The binder covers a largely hydrophobic surface of a bacterial nucleotidyltransferase, where the N-terminal loop and helix lie alongside a strand near the C-terminus and the tail that follows it. The binder is a nanobody (VHH) that meets this surface mainly through CDR2 and CDR3. All structures and changes in binding described here are computational predictions, not laboratory measurements.

Target sequence: MNMPYGLLERDLEHILAAVKSLPEISQLVLFGSRAKGNFKTGSDVDLAIKGAEVNYETALKLAEILNEEKPLPYFFDVVHYEGVTEPRLIEHIDRVGVVLYSKDALRK

Starting nanobody: QLQLVESGGGLVQAGGSMRLSCAASGSDSGGTMGWHRQAPGKQRELVAAILFILTDYDDSVKGRFTISRDNTKNTVYLQMNSLKVEDTAVYYCARSEVHEVEYDYWGQGTQVTVSS

Predicted structure:
Amino acid sequence: MNMPYGLLERDLEHILAAVKSLPEISQLVLFGSRAKGNFKTGSDVDLAIKGAEVNYETALKLAEILNEEKPLPYFFDVVHYEGVTEPRLIEHIDRVGVVLYSKDALRK
Amino acid sequence: QLQLVESGGGLVQAGGSMRLSCAASGSDSGGTMGWHRQAPGKQRELVAAILFILTDYDDSVKGRFTISRDNTKNTVYLQMNSLKVEDTAVYYCARSEVHEVEYDYWGQGTQVTVSS
Repeated sequence: MNMPYGLLERDLEHILAAVKSLPEISQLVLFGSRAKGNFKTGSDVDLAIKGAEVNYETALKLAEILNEEKPLPYFFDVVHYEGVTEPRLIEHIDRVGVVLYSKDALRK
Repeated sequence: QLQLVESGGGLVQAGGSMRLSCAASGSDSGGTMGWHRQAPGKQRELVAAILFILTDYDDSVKGRFTISRDNTKNTVYLQMNSLKVEDTAVYYCARSEVHEVEYDYWGQGTQVTVSS
């Protein structure tokens, strides 16, 4: 499947496997230029993670997995959404963010 | 404005198969798409959902139903195999906004009737 945002289906498989290995993560949100559709070749993949038990170390672990362990040709920036204090960044993520993964999507 | 149109429902004998389609018009992209069903006198329940490549199923349909997506047609399918009488219901396609996880858009539903 050709994926939007400059990502391949195989890329998402690797990203989701990494996210699922950290079970405290309840949502994965893409933001930045890729979410806006104005990215360039080599643009970072900007990710926000959400979850009641998510913290700064969770974001560092996910970034390490994605940047150093997975066979992905991108640089990943990962932020802990609930820990972001910059108002412009919060507004950006809320406005343009694309949910790539949600643990609770099938909750009855 | 996003519109969802279900098709493929009808009458089928128990043990049979049927495929439902949900075509979405409007913006391309993300958001969760799901199939829900409601039998007479019962609450609407989620049956299967797809978010990009991620899929999940209600336990009652695992192994029998498969949700899939055709990127080029903005269409989601529900393949239903080994149908049982208790699968009889109106099946609704639903979709969330790309920024949200709640189902905001619903189709009008398609009747699936499984006879013994």

Residues are numbered sequentially along each chain, not by an antibody scheme. Each step mutates the current lead, initially the starting nanobody, and is compared with it.

## Step 1: V98L

V98L, in CDR3, is predicted to be deleterious. The binder's Val98 rests against the target's Val98 and forms a main-chain hydrogen bond with target Val99. The variant cannot be placed reliably, perhaps because the longer leucine fits poorly where the two backbones meet.

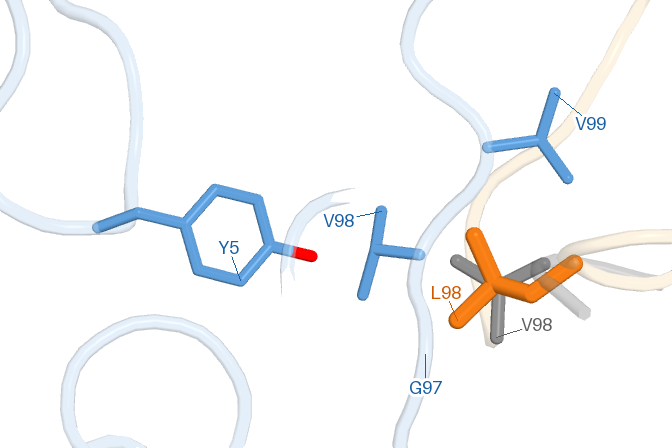
V98L overlaid on the lead's pose, with the old side chain in gray, the new one in orange, and target Tyr5, Gly97, Val98 and Val99 in blue. Here and below, any dashes link polar atoms that lie close in one sampled model; the text goes by what most predictions agree on, which may be fewer bonds.

## Step 2: S29K

Predicted affinity decreases with S29K in CDR1. Ser29 only grazes target Tyr5, and the lysine variant has no dependable binding geometry. So slight a contact does not explain the loss.

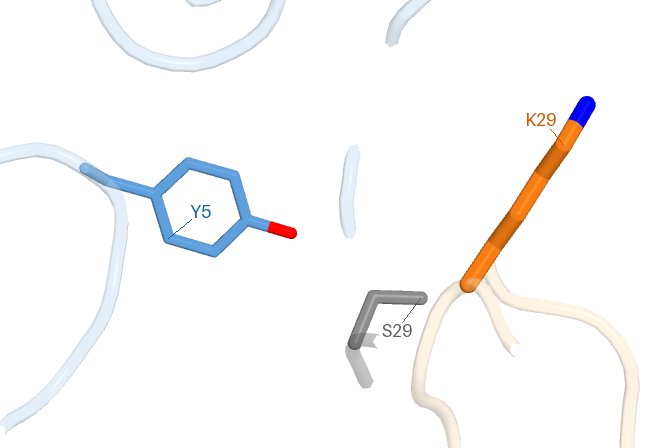
S29K overlaid on the lead's pose, beside target Tyr5.

## Step 3: E100S

E100S, in CDR3, ranks lower than the current lead. Glu100 makes marginal contact with target Val99, and with serine the arrangement of the complex becomes uncertain. The contacts offer no clear cause.

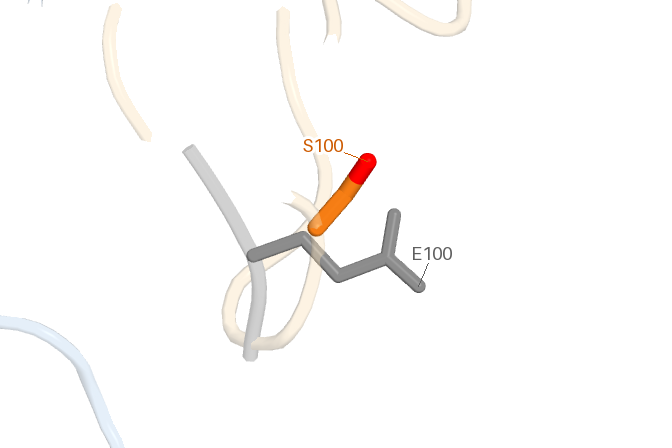
E100S overlaid on the lead's pose, with no target residue near enough to draw.

## Step 4: A49W

The CDR2 mutation A49W is strongly disfavored by the calculation. Ala49 sits against Leu106 in the target's tail, whereas the variant has no well-defined placement. An indole ring probably needs much more room than this site allows.

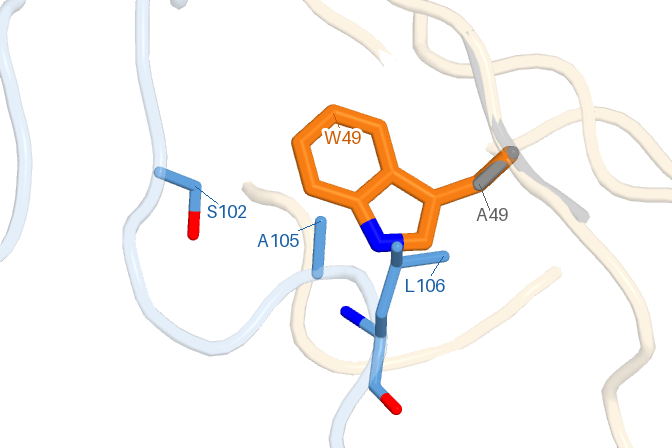
A49W overlaid on the lead's pose, near target Ser102, Ala105 and Leu106.

## Step 5: I53F

I53F, also in CDR2, comes out behind in the prediction. Ile53 lies on the target helix among Glu9, Leu12, Glu13 and Leu16. The variant's binding mode is uncertain, and a rigid aromatic ring may suit this surface less well than an aliphatic chain.

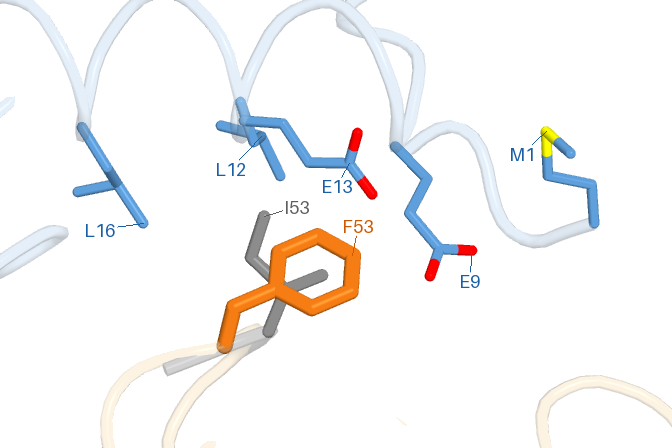
I53F with target Met1, Glu9, Leu12, Glu13 and Leu16.

## Step 6: H99N

The calculation disfavors H99N in CDR3. His99 hydrogen-bonds to the backbone of target Arg95 and Gly97 and leans on Val96. No reliable complex emerges with asparagine, which is polar but may not reproduce that geometry.

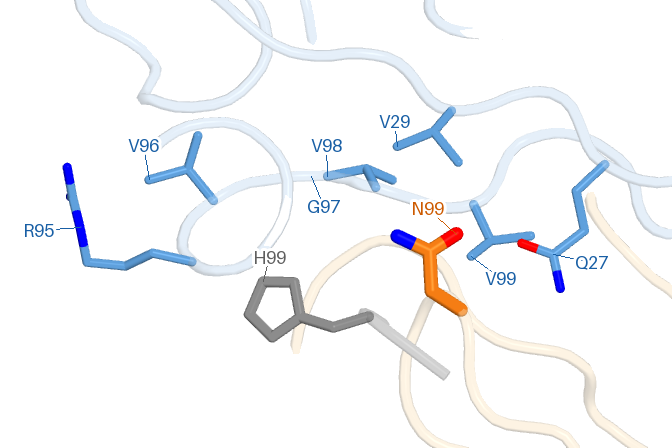
H99N overlaid on the lead's pose, near target residues including Arg95, Val96 and Gly97.

## Step 7: H99V

With H99V, predicted affinity decreases. A valine side chain cannot make the histidine's hydrogen bonds to target Arg95 and Gly97. That may matter in this lead, although the variant is too poorly placed to show it.

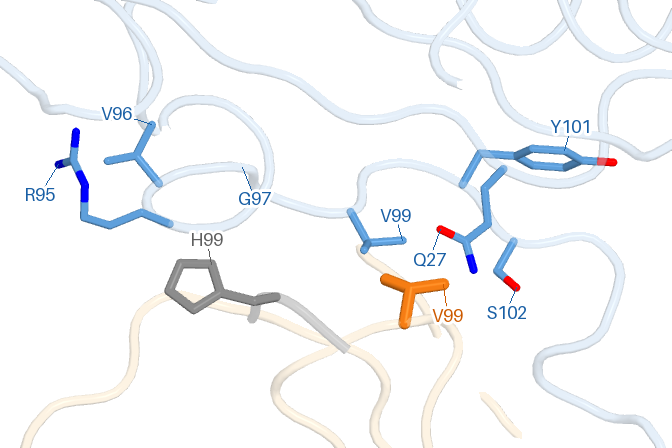
H99V overlaid on the lead's pose, near target residues including Arg95, Gly97 and Val99.

## Step 8: Y103W

Y103W, late in CDR3, ranks lower. Tyr103 just brushes target Ala105, and the tryptophan variant lacks a trustworthy pose. The larger ring might crowd the target's tail, but the original contact is weak evidence for this.

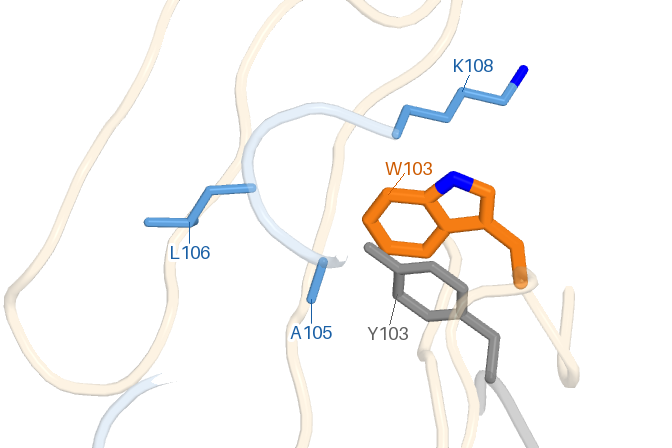
Y103W with target Ala105, Leu106 and Lys108.

## Step 9: E100Y

E100Y is predicted to be deleterious. The glancing contact between Glu100 and target Val99 gives way to an ill-defined complex. As with serine, removing the charge is not sufficient to help, and the cause of the loss is unclear.

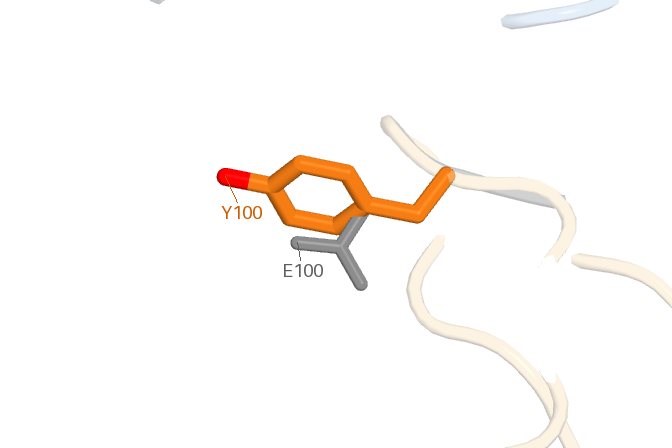
E100Y, with no target residue near enough to draw.

## Step 10: A49F

A49F comes out behind in the prediction. A ring replaces the methyl group that meets target Leu106, and the binder's position becomes uncertain. Together with the larger penalty for tryptophan, this suggests that space here is limited.

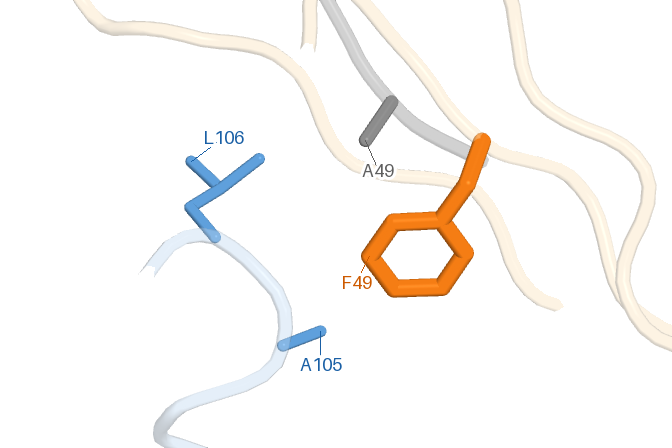
A49F with target Ala105 and Leu106.

## Step 11: L51T

Predicted affinity decreases with L51T in CDR2, so the starting nanobody remains the current lead. Leu51 nestles against Leu100 and Tyr101 of the target strand. The variant yields no convincing complex, plausibly because the shorter, more polar threonine covers this hydrophobic patch poorly.

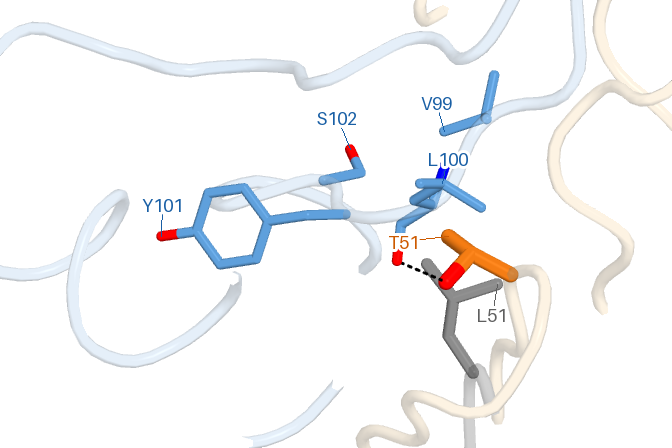
L51T with target Val99, Leu100, Tyr101 and Ser102.

## Step 12: E100T

E100T is predicted to be beneficial and is carried forward. Thr100, like the glutamate, only skims target Val99, but the neighboring binder residue Val101 gains contact with target Ala105. Since serine and tyrosine are both disfavored, threonine's β-branching may be what counts, encouraging an extended CDR3 backbone beside the target strand.

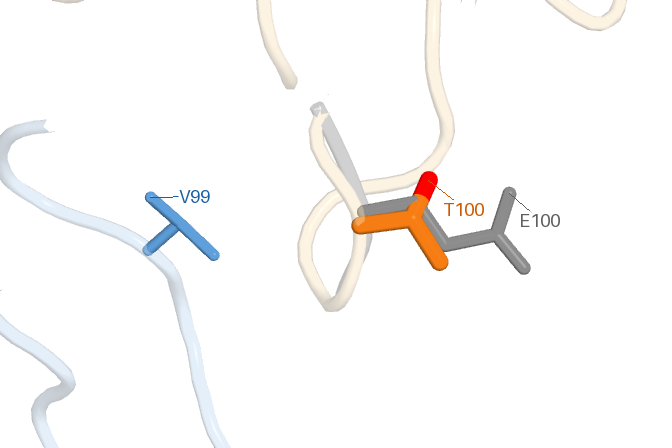
E100T with target Val99.

## Step 13: V98P

Predicted affinity increases with V98P, making V98P+E100T the current lead. Pro98 keeps both the packing against target Val98 and the main-chain hydrogen bond to target Val99. Proline has no amide hydrogen, so it must accept that bond through its carbonyl. With these contacts unchanged, the gain may come from a compact ring that stiffens the loop without leucine's extra reach.

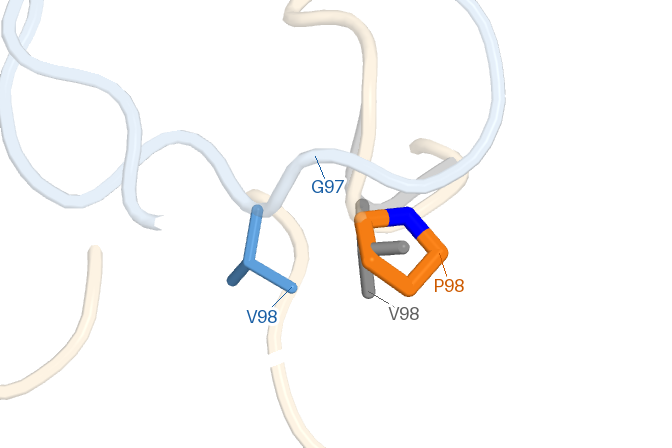
V98P with target Gly97 and Val98.

## Step 14: I53L

I53L is predicted to be neutral and is not retained. Leucine meets the same target residues as isoleucine: Glu9, Leu12, Glu13 and Leu16. The helix appears to accept either aliphatic isomer, in contrast to the phenylalanine tested on the starting nanobody.

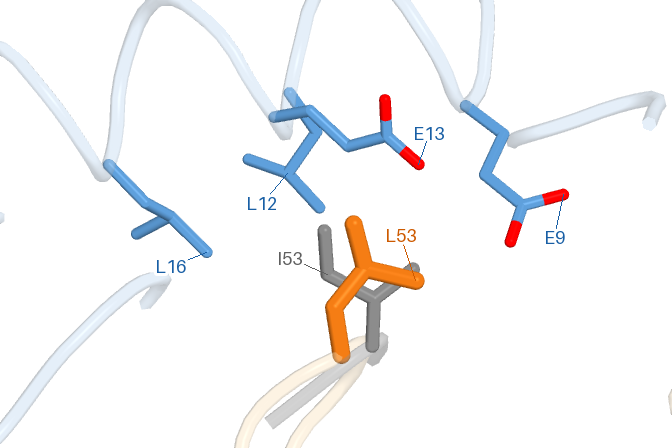
I53L with target Glu9, Leu12, Glu13 and Leu16.

## Step 15: T32S

T32S, in CDR1, ranks about level with the current lead, which stays in place. Both side chains make only faint contact with target Ala105 and Leu106, so threonine's methyl group seems to contribute little.

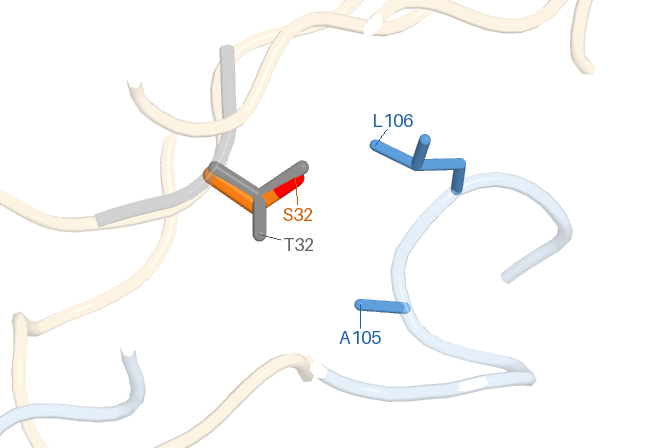
T32S with target Ala105 and Leu106.

## Step 16: H99T

H99T leaves predicted affinity essentially unchanged and is not adopted. In this lead His99 rests against target Arg95 without its earlier hydrogen bonds, and threonine rests against target Val96 instead. One packing contact apparently substitutes for another. Asparagine and valine were tested while histidine still made those bonds, so the difference may reflect the background as much as the side chain.

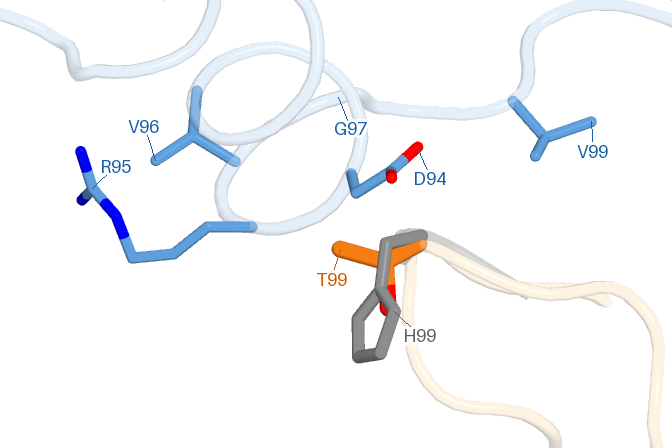
H99T with target Asp94, Arg95, Val96, Gly97 and Val99.

## Step 17: H99D

H99D ranks far lower. Histidine contacts target Arg95, whereas the aspartate variant has no credible placement. Despite the nearby arginine, a carboxylate may be repelled by target Asp94 and the backbone carbonyls at this helix end, and it would be costly to desolvate.

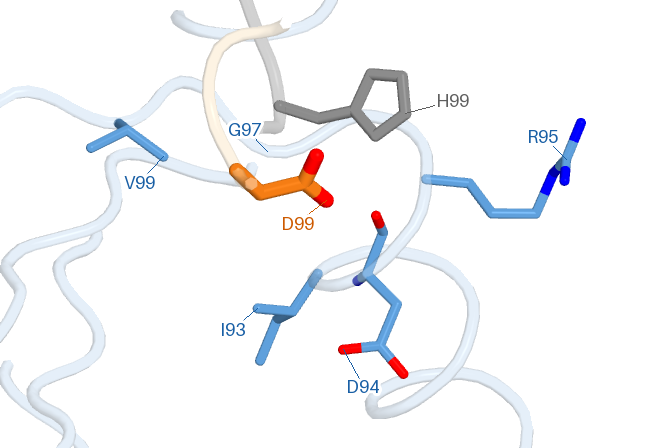
H99D overlaid on the lead's pose, near target Ile93, Asp94, Arg95, Gly97 and Val99.

## Step 18: T32L

T32L is strongly favored by the calculation and joins the current lead. Like threonine, Leu32 touches target Ala105 and Leu106 only lightly. The new contacts appear in CDR2, where binder Asp56 now lies against target Arg107 and hydrogen-bonds to its backbone. The larger, nonpolar leucine may help settle the target's tail against the binder in a way that threonine and serine do not.

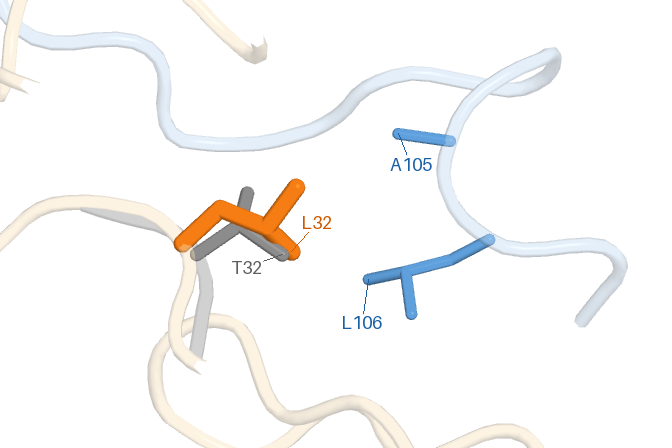
T32L with target Ala105 and Leu106.

## Step 19: S29Y

S29Y comes out about even in the prediction and is not kept. In this lead the backbone of Ser29 hydrogen-bonds to target Tyr5, while Tyr29 makes no persistent contact with the target. That bond therefore seems dispensable here, and the earlier result with lysine remains unexplained.

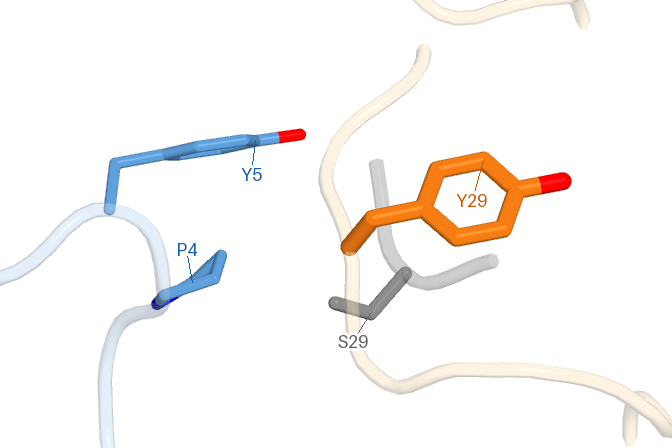
S29Y with target Pro4 and Tyr5.

## The final design and the target's preferences

The best design carries T32L+V98P+E100T. It ranks far higher than the starting nanobody, and its interface is predicted with confidence.

Final nanobody: QLQLVESGGGLVQAGGSMRLSCAASGSDSGGLMGWHRQAPGKQRELVAAILFILTDYDDSVKGRFTISRDNTKNTVYLQMNSLKVEDTAVYYCARSEPHTVEYDYWGQGTQVTVSS

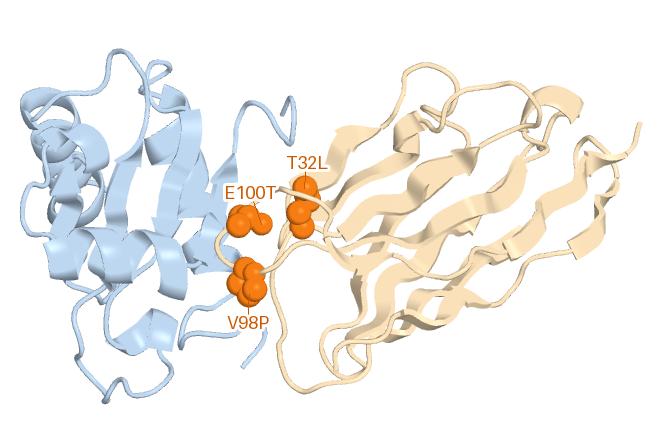
The final complex, with the target in pale blue, the binder in pale orange and the side chains of T32L+V98P+E100T as orange spheres.

The predictions favor a hydrophobic CDR2 at the center of the interface. Binder Leu51 and Leu54 cover target Tyr101 and Leu106, with Leu51 also reaching Leu100. Binder Phe52 bridges the target's N-terminal loop, helix and strand, and isoleucine or leucine at position 53 suits the helix around target Leu12 and Leu16. Positions 52 and 54 were not varied, so their roles rest on modelled contacts alone.

In CDR3, the calculation prefers residues likely to hold the backbone along the target strand: proline at 98 and threonine at 100, with binder Val101 meeting target Val99 and Ala105. In that setting, histidine or threonine serves at 99. At the target's tail it favors leucine at binder position 32, accompanied by Asp56, which forms both a hydrogen bond and a salt bridge with target Arg107 in the final model. Binder Lys62 puts a like charge near that arginine, a possible liability that is untested.

The predictions argue against large aromatics at binder position 49, phenylalanine at 53, threonine at 51, leucine at 98 and especially aspartate at 99. On the starting nanobody they also disfavor lysine at 29, asparagine or valine at 99, serine or tyrosine at 100, and tryptophan at 103. None of the retained mutations adds a target contact of its own, which suggests that this surface rewards keeping the hydrophobic center intact while adjusting how the surrounding loops sit.